# Editing an antibody Fv against a VRR-NUC domain-containing protein

The target is a VRR-NUC domain-containing protein from Sphingomonadales.

Target sequence: MAAPWFMQEARKRTAGKRRSGSGKRADGMAERPVQRGAIRLLAMHGVEAVHVPNGTHLAGDKLARIKQMAALRKDGLRPGFPDLILFNRKVQLQVGFLEVKREIGNDLSEDQEDWRDDLIAWGFPWAMIRLPEEAVAAIREWGWIR

Starting Fv, with heavy chain (HC) and light chain (LC) each numbered sequentially: VH: EVQLVQSGAEVKKPGASVKVSCKASGYTFTKNIMYWVRQAPGQGLEWIGEISPKIGIANFNEKFKSRATLTVDTSTSTAYLELSSLRSEDTAVYYCARDNRHDYWGQGTLVTVSS VL: DIQMTQSPSSLSASVGDRVTITCKASQNIFGQIAWFQQKPGKAPKGLIRSASTLESGVPSRFSGSGSGTDFTLTISSLQPEDFATYYCQQRTRLPRTFGQGTKVEIK

Folding the sequences together gives this model.
Amino acid sequence: MAAPWFMQEARKRTAGKRRSGSGKRADGMAERPVQRGAIRLLAMHGVEAVHVPNGTHLAGDKLARIKQMAALRKDGLRPGFPDLILFNRKVQLQVGFLEVKREIGNDLSEDQEDWRDDLIAWGFPWAMIRLPEEAVAAIREWGWIR
Amino acid sequence: EVQLVQSGAEVKKPGASVKVSCKASGYTFTKNIMYWVRQAPGQGLEWIGEISPKIGIANFNEKFKSRATLTVDTSTSTAYLELSSLRSEDTAVYYCARDNRHDYWGQGTLVTVSS
Amino acid sequence: DIQMTQSPSSLSASVGDRVTITCKASQNIFGQIAWFQQKPGKAPKGLIRSASTLESGVPSRFSGSGSGTDFTLTISSLQPEDFATYYCQQRTRLPRTFGQGTKVEIK
Repeated sequence: MAAPWFMQEARKRTAGKRRSGSGKRADGMAERPVQRGAIRLLAMHGVEAVHVPNGTHLAGDKLARIKQMAALRKDGLRPGFPDLILFNRKVQLQVGFLEVKREIGNDLSEDQEDWRDDLIAWGFPWAMIRLPEEAVAAIREWGWIR
Repeated sequence: EVQLVQSGAEVKKPGASVKVSCKASGYTFTKNIMYWVRQAPGQGLEWIGEISPKIGIANFNEKFKSRATLTVDTSTSTAYLELSSLRSEDTAVYYCARDNRHDYWGQGTLVTVSS
Repeated sequence: DIQMTQSPSSLSASVGDRVTITCKASQNIFGQIAWFQQKPGKAPKGLIRSASTLESGVPSRFSGSGSGTDFTLTISSLQPEDFATYYCQQRTRLPRTFGQGTKVEIK
């Protein structure tokens, strides 16, 4: 089965940057194309992926941002929550979590590791992905699809 | 400085139980999962199970699930592994280890099971 | 359960050699692999987490790489203190599983 066109386009864009570079390549596929590609591929398999916006932009000077963050934590913000909540539309009570990273880049932060550990301890499937097709690999390994 | 200090060596007879302690210091005990690993003489590492002090859930390798109990005492920052119905093949060094960011291991506790 | 297969089981190398140890997972582990060093009579020590992140205090001659099912620990210039057994551990699914270990001996 051929890869969907949007995965092919994302890979072409990334590959072009790599090959046209000076000799030290760029960072591979950026996080947004990975996330958008993952959402599209998951939808093709009957899985709804819901984005949890973890990167809140805070306005104002340093003190204003500290106060805003304190308020957000009182509202229940816990840093490092996975980028995507997955719901299997075809099977009741199948929920999973994906952390999305750019293809080449940093590993999990400490807060993300804390969430991974909690979610796994609670029995939820969790994976970190760096390419859109890894989202499909994750749900296959979880037994949501063949 | 993070430290995991385990209880001393144990000699047990087959059929007995052993309880190994692991006292943690240098970090917020409830923040990290504590897992347990054993190593038989000359052998590799085998995961026994883990416990989250924060959420109170323990998970086990199926091999040990009927015989192992993991508990914590948050007031003393101490984790415990209890293994019952001991057999000679349970002779091993038992380690506690903290997961997340910086892996830290206890010094190990030798448990010898012999007649 | 996810099986972790290390190769080689043992190796001999000289001081200054580049040493490579591989670990293959039976299924995608999404980069959730750690590497440990164990010296005789001692507890294991963390070297690498999340496939490539060096633990604090670990010499820069150690590095990790890989994705999917295939992962590598590299020692760029072997030192006498690197005589040890090395283990990989996957931490993407319970039960956590270790490779069988790789014993590194100095010629």

Every structure and every effect on binding here is computed, not measured.

## HC R101→L

Is the HC R101→L mutant worth pursuing for binding?

Result: No, it is predicted to bind far worse.

In CDR-H3, the arginine brushes target S109, E110 and E113. With leucine, the complex cannot be modelled reliably. A hydrophobic side chain probably suits this acidic patch poorly.

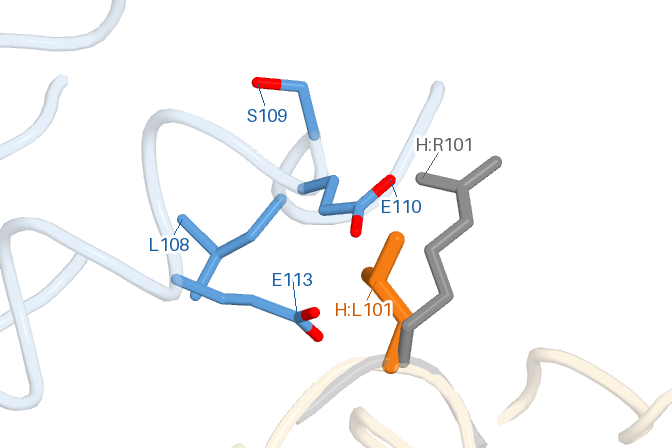
HC R101→L overlaid on the earlier pose, with the old side chain gray, the new one orange, and target L108, S109, E110 and E113 blue. Only one of the repeated predictions is pictured each time, with dashes for its possible hydrogen bonds; a bond that most other predictions lack is treated as absent in the text.

## LC R93→Y

Does LC R93→Y leave binding unchanged?

Result: No, predicted binding drops sharply.

This CDR-L3 arginine hydrogen-bonds to the backbone of target E141. Tyrosine may be unable to replace that bond, though the mutant's placement is too uncertain to tell.

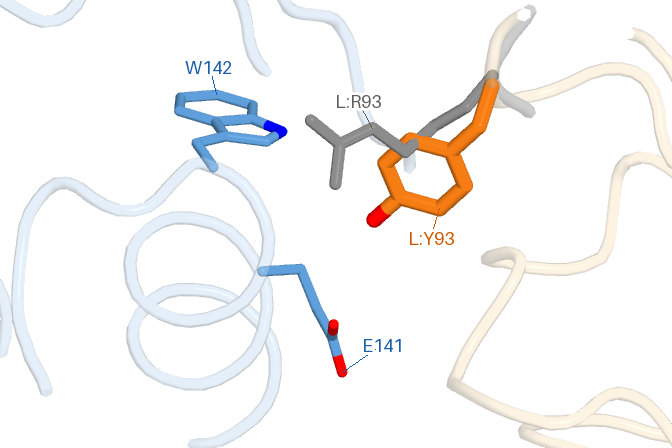
LC R93→Y beside target E141 and W142.

## HC I57→L

Would ordering HC I57→L give you a better binder than you have now?

Result: No, a worse one is predicted.

The CDR-H2 isoleucine rests against target W122. Leucine is similarly hydrophobic but branches differently, so shape may matter, although no dependable structure confirms it.

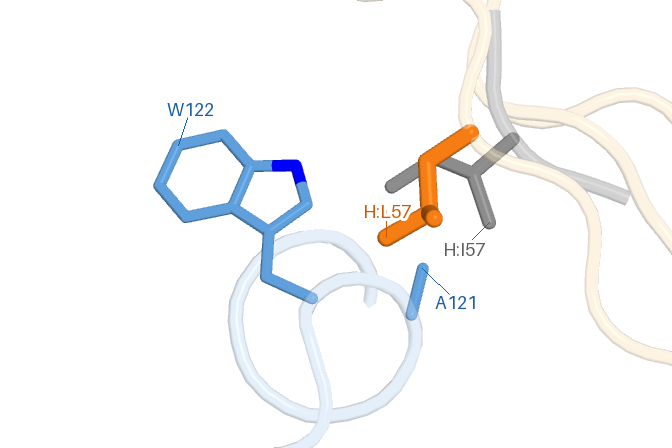
HC I57→L near target A121 and W122.

## HC R101→Q

Is HC R101→Q enhancing, neutral or detrimental for affinity?

Result: Detrimental, by prediction.

Glutamine stays polar but gives up the positive charge near target E110 and E113. Its contacts are unresolved; polarity may be why it costs less than leucine.

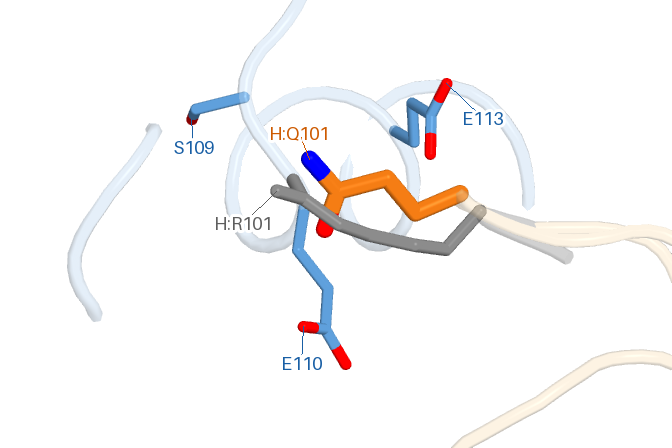
HC R101→Q with target S109, E110 and E113.

## LC Q27→H + LC F30→V

Is LC Q27→H + LC F30→V worth pursuing?

Result: No, it is expected to bind worse.

In CDR-L1, Q27 lies against target E141, while LC F30 covers target A127, E134, A137 and A138. Valine may be too small for that surface, but the mutant has no reliable placement and either edit could be responsible.

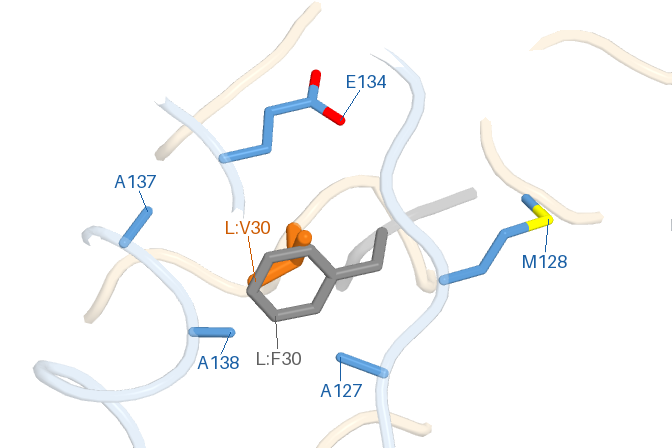
LC F30→V with target A127, E134, A137 and A138.

## LC R49→Y + LC R91→Q

Does LC R49→Y + LC R91→Q leave binding unchanged?

Result: No, computed binding falls steeply.

Framework residue LC R49 forms a salt bridge with target E113, and LC R91 grazes target R116 and I120. The new contacts are uncertain. Removing positive charge against an acidic surface plausibly hurts, though the edits cannot be judged separately.

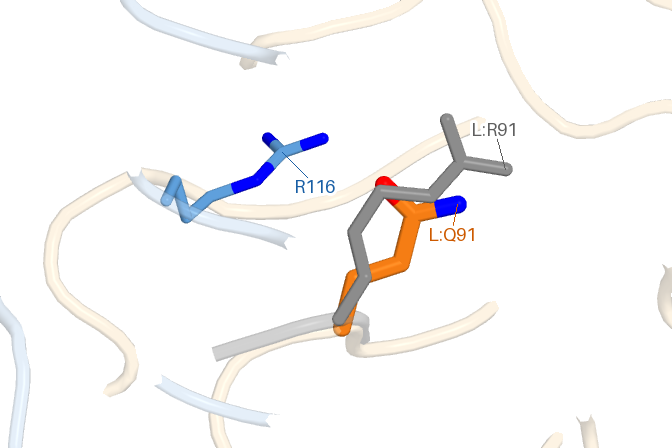
LC R91→Q overlaid on the earlier pose, beside target R116.

## HC D99→S

Would ordering HC D99→S give you a better binder?

Result: Yes, a far better one is predicted.

The CDR-H3 aspartate forms a salt bridge with target R116 but sits close to the negative target D117. Serine gives up the bridge and hydrogen-bonds to D117. Nearby, HC K31 gains a salt bridge with target D114, and HC N100 meets target E113 and hydrogen-bonds to R116. Relieving the repulsion probably outweighs the lost bridge. This mutant replaces the starting Fv as the best design so far.

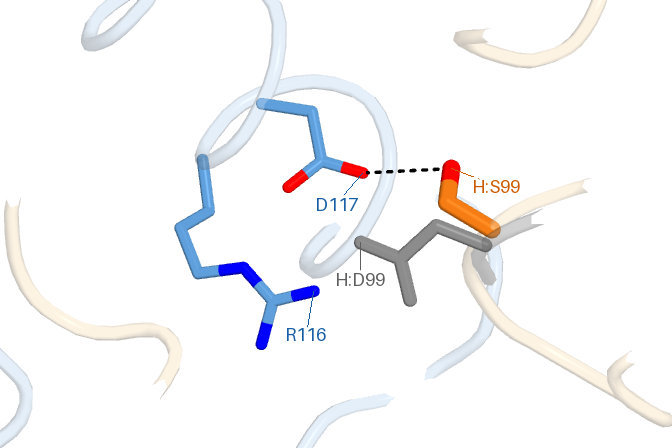
HC D99→S with target R116 and D117.

## HC S99→I

Is HC S99→I enhancing, neutral or detrimental?

Result: Detrimental to predicted affinity.

Isoleucine touches target D117, but its side chain cannot hydrogen-bond. HC R101 gains a salt bridge with target D111, while HC K31 loses its bridge with target D114. The site seems to prefer a small, neutral, polar residue, and serine stays.

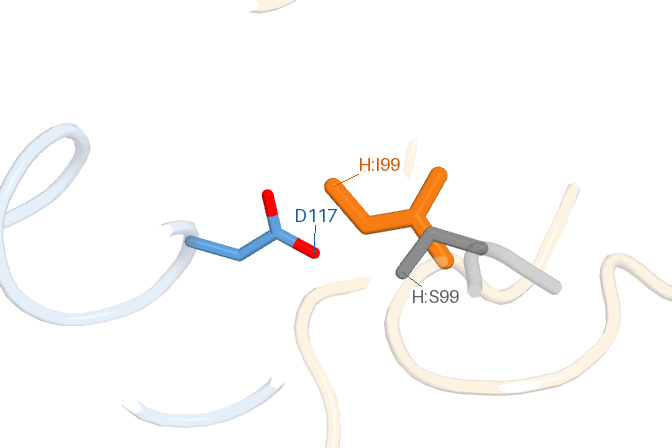
HC S99→I beside target D117.

## HC R101→Q, with HC S99 in place

Is HC R101→Q worth pursuing in this background?

Result: Not for binding, which is predicted to stay about the same.

Here the arginine forms a salt bridge with target E110. Glutamine still touches E110 and hydrogen-bonds to target E113, which may compensate. The same edit hurts the starting Fv, so its effect depends on its neighbours. Arginine is kept.

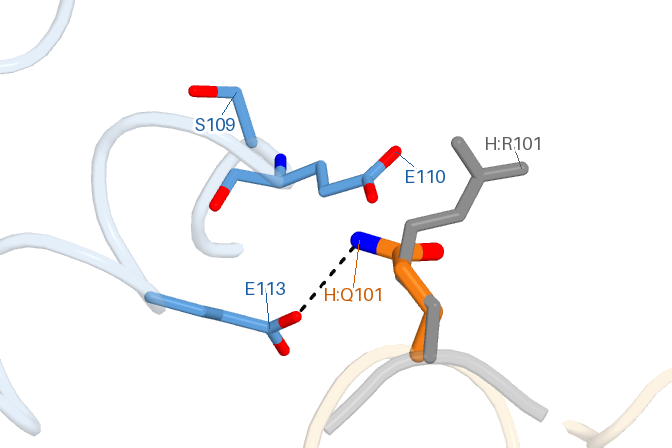
HC R101→Q near target S109, E110 and E113.

## LC N28→R + LC R91→W

Does LC N28→R + LC R91→W leave binding unchanged?

Result: No, modelled binding is much weaker.

LC N28 sits against target E141, with a backbone hydrogen bond, while LC R91 lightly contacts target R116 and I120. Either larger replacement might crowd the interface, but without a trustworthy structure the cause stays open.

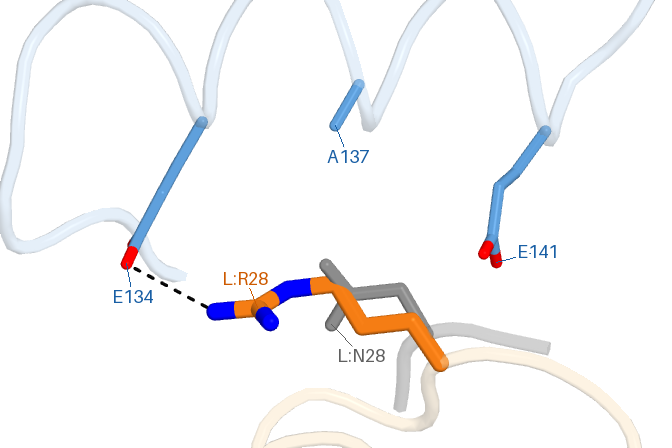
LC N28→R with target E134, A137 and E141.

## HC I57→Y + LC S52→L

Would ordering HC I57→Y + LC S52→L give you a better binder?

Result: No, a roughly equivalent one is predicted.

HC Y57 leaves target W122 and only skims A121. LC L52 rests against target D107, with a backbone hydrogen bond replacing serine's bond. HC K54 loses its salt bridge with target D118. The edits may each be neutral or may cancel, and neither is kept.

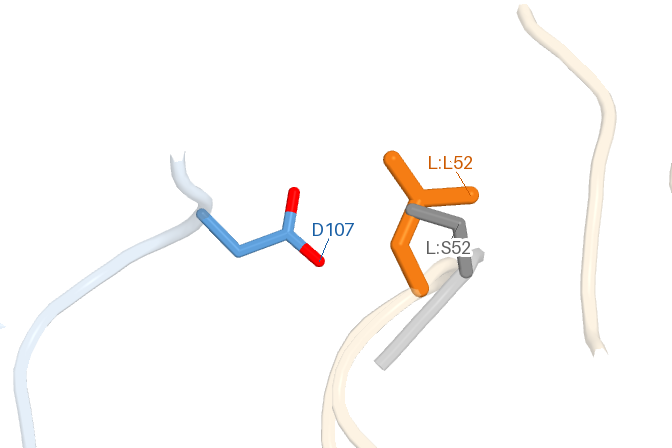
LC S52→L beside target D107.

## LC F30→R

Is LC F30→R enhancing, neutral or detrimental?

Result: Strongly detrimental to computed affinity.

Phenylalanine spans target A127, A137, A138 and E141. Arginine keeps A138 and forms a salt bridge with E141, but leaves the other alanines. HC N100 also loses its hydrogen bond to target R116. A new charge pair apparently cannot replace a ring covering a nonpolar patch.

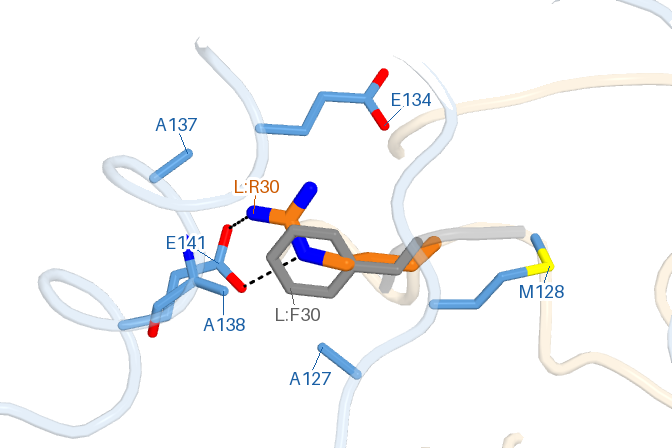
LC F30→R with target A127, A137, A138 and E141.

## HC I55→Y + LC F30→M

Is HC I55→Y + LC F30→M worth pursuing?

Result: No, it is predicted to bind worse.

HC Y55 keeps contact with target W122 and adds a hydrogen bond to D118. LC M30 touches target E134 and A138 but loses A127, A137 and E141. Hydrogen bonds from HC N59 to target A121 and LC Q32 to target R116 disappear. Losing the phenylalanine is a plausible cause, though it is not isolated here.

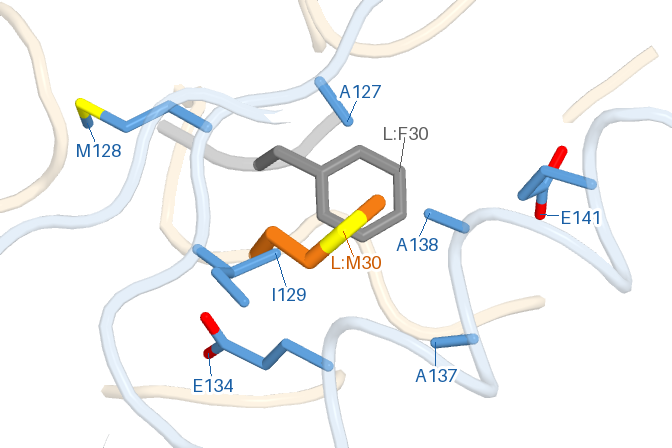
LC F30→M with target A127, E134, A137, A138 and E141.

## HC I55→L + LC T92→I

Does HC I55→L + LC T92→I leave binding unchanged?

Result: No, predicted binding goes up.

HC L55 keeps target W122 and also reaches D118. LC I92 settles against target W126, which threonine only grazes. Closer nonpolar contact may outweigh the hydrogen bonds HC N100 loses to target R116 and D117. Neither edit can be credited alone, and both join the best design so far.

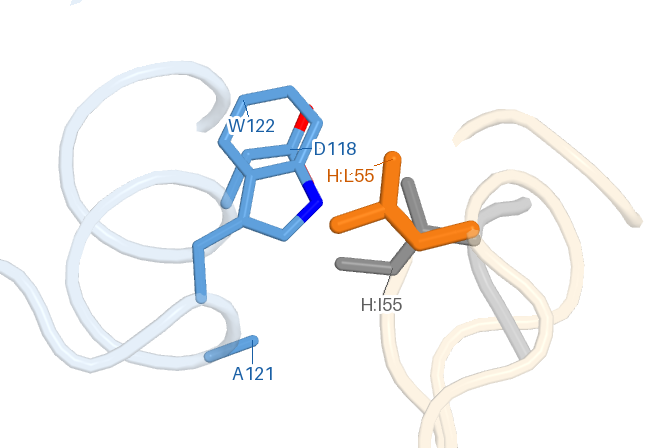
HC I55→L with target D118, A121 and W122.

## HC N32→K

Would ordering HC N32→K give you a better binder?

Result: Yes, a better one is expected.

The CDR-H1 asparagine scarcely reaches target D114. Lysine forms salt bridges with target E110 and D114, taking them over from HC K31, and HC N100 regains its hydrogen bonds to target R116 and D117. HC position 32 may be the better place from which to reach these acids. The edit is carried forward.

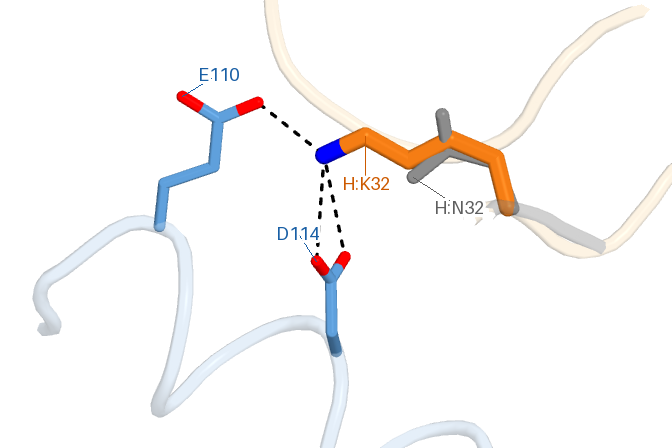
HC N32→K with target E110 and D114.

## LC R49→W

Is LC R49→W enhancing, neutral or detrimental?

Result: Detrimental to modelled affinity.

Tryptophan lies against target E113 but cannot form arginine's salt bridge, and HC S99 loses its hydrogen bond to target D117. Charge seems to matter more than bulk here, consistent with the mutant containing LC R49→Y. Arginine stays.

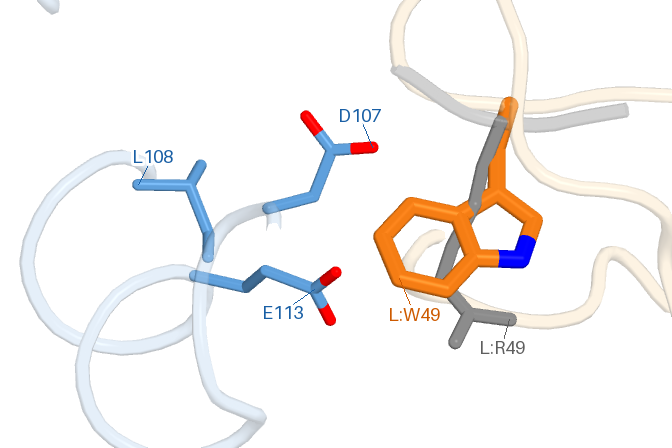
LC R49→W with target D107, L108 and E113.

## What this target wants from a binder

The overall best design carries HC N32→K + HC I55→L + HC D99→S + LC T92→I and is predicted to bind far better than the starting Fv.

Final sequence: VH: EVQLVQSGAEVKKPGASVKVSCKASGYTFTKKIMYWVRQAPGQGLEWIGEISPKLGIANFNEKFKSRATLTVDTSTSTAYLELSSLRSEDTAVYYCARSNRHDYWGQGTLVTVSS VL: DIQMTQSPSSLSASVGDRVTITCKASQNIFGQIAWFQQKPGKAPKGLIRSASTLESGVPSRFSGSGSGTDFTLTISSLQPEDFATYYCQQRIRLPRTFGQGTKVEIK

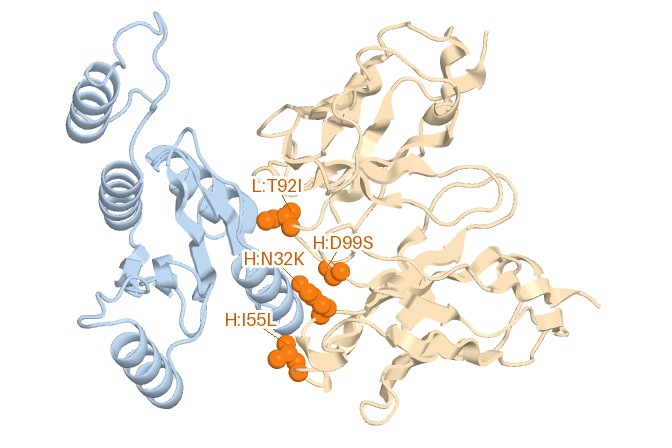
The final complex, with the target pale blue, the binder pale orange and the side chains that differ from the start as orange spheres.

The predictions favor positive side chains along the target's acidic helix: HC K32 facing target E110 and D114, and LC R49 facing target E113. At HC 101 they favor arginine, with glutamine tolerated alongside HC S99. Beside target R116 and D117, they favor a small, neutral hydrogen-bonding residue at HC 99, the largest gain seen.

On the nonpolar patches, they favor LC F30 over target A127, A137 and A138, HC I57 against target W122, and, as a pair, HC L55 and LC I92 against target W122 and W126. They also favor keeping LC R93 at the backbone of target E141.

They argue against an acidic or bulky hydrophobic residue at HC 99, leucine at HC 57 or 101, aromatic replacements for LC R49 or R93, and trading the LC F30 ring for a salt bridge.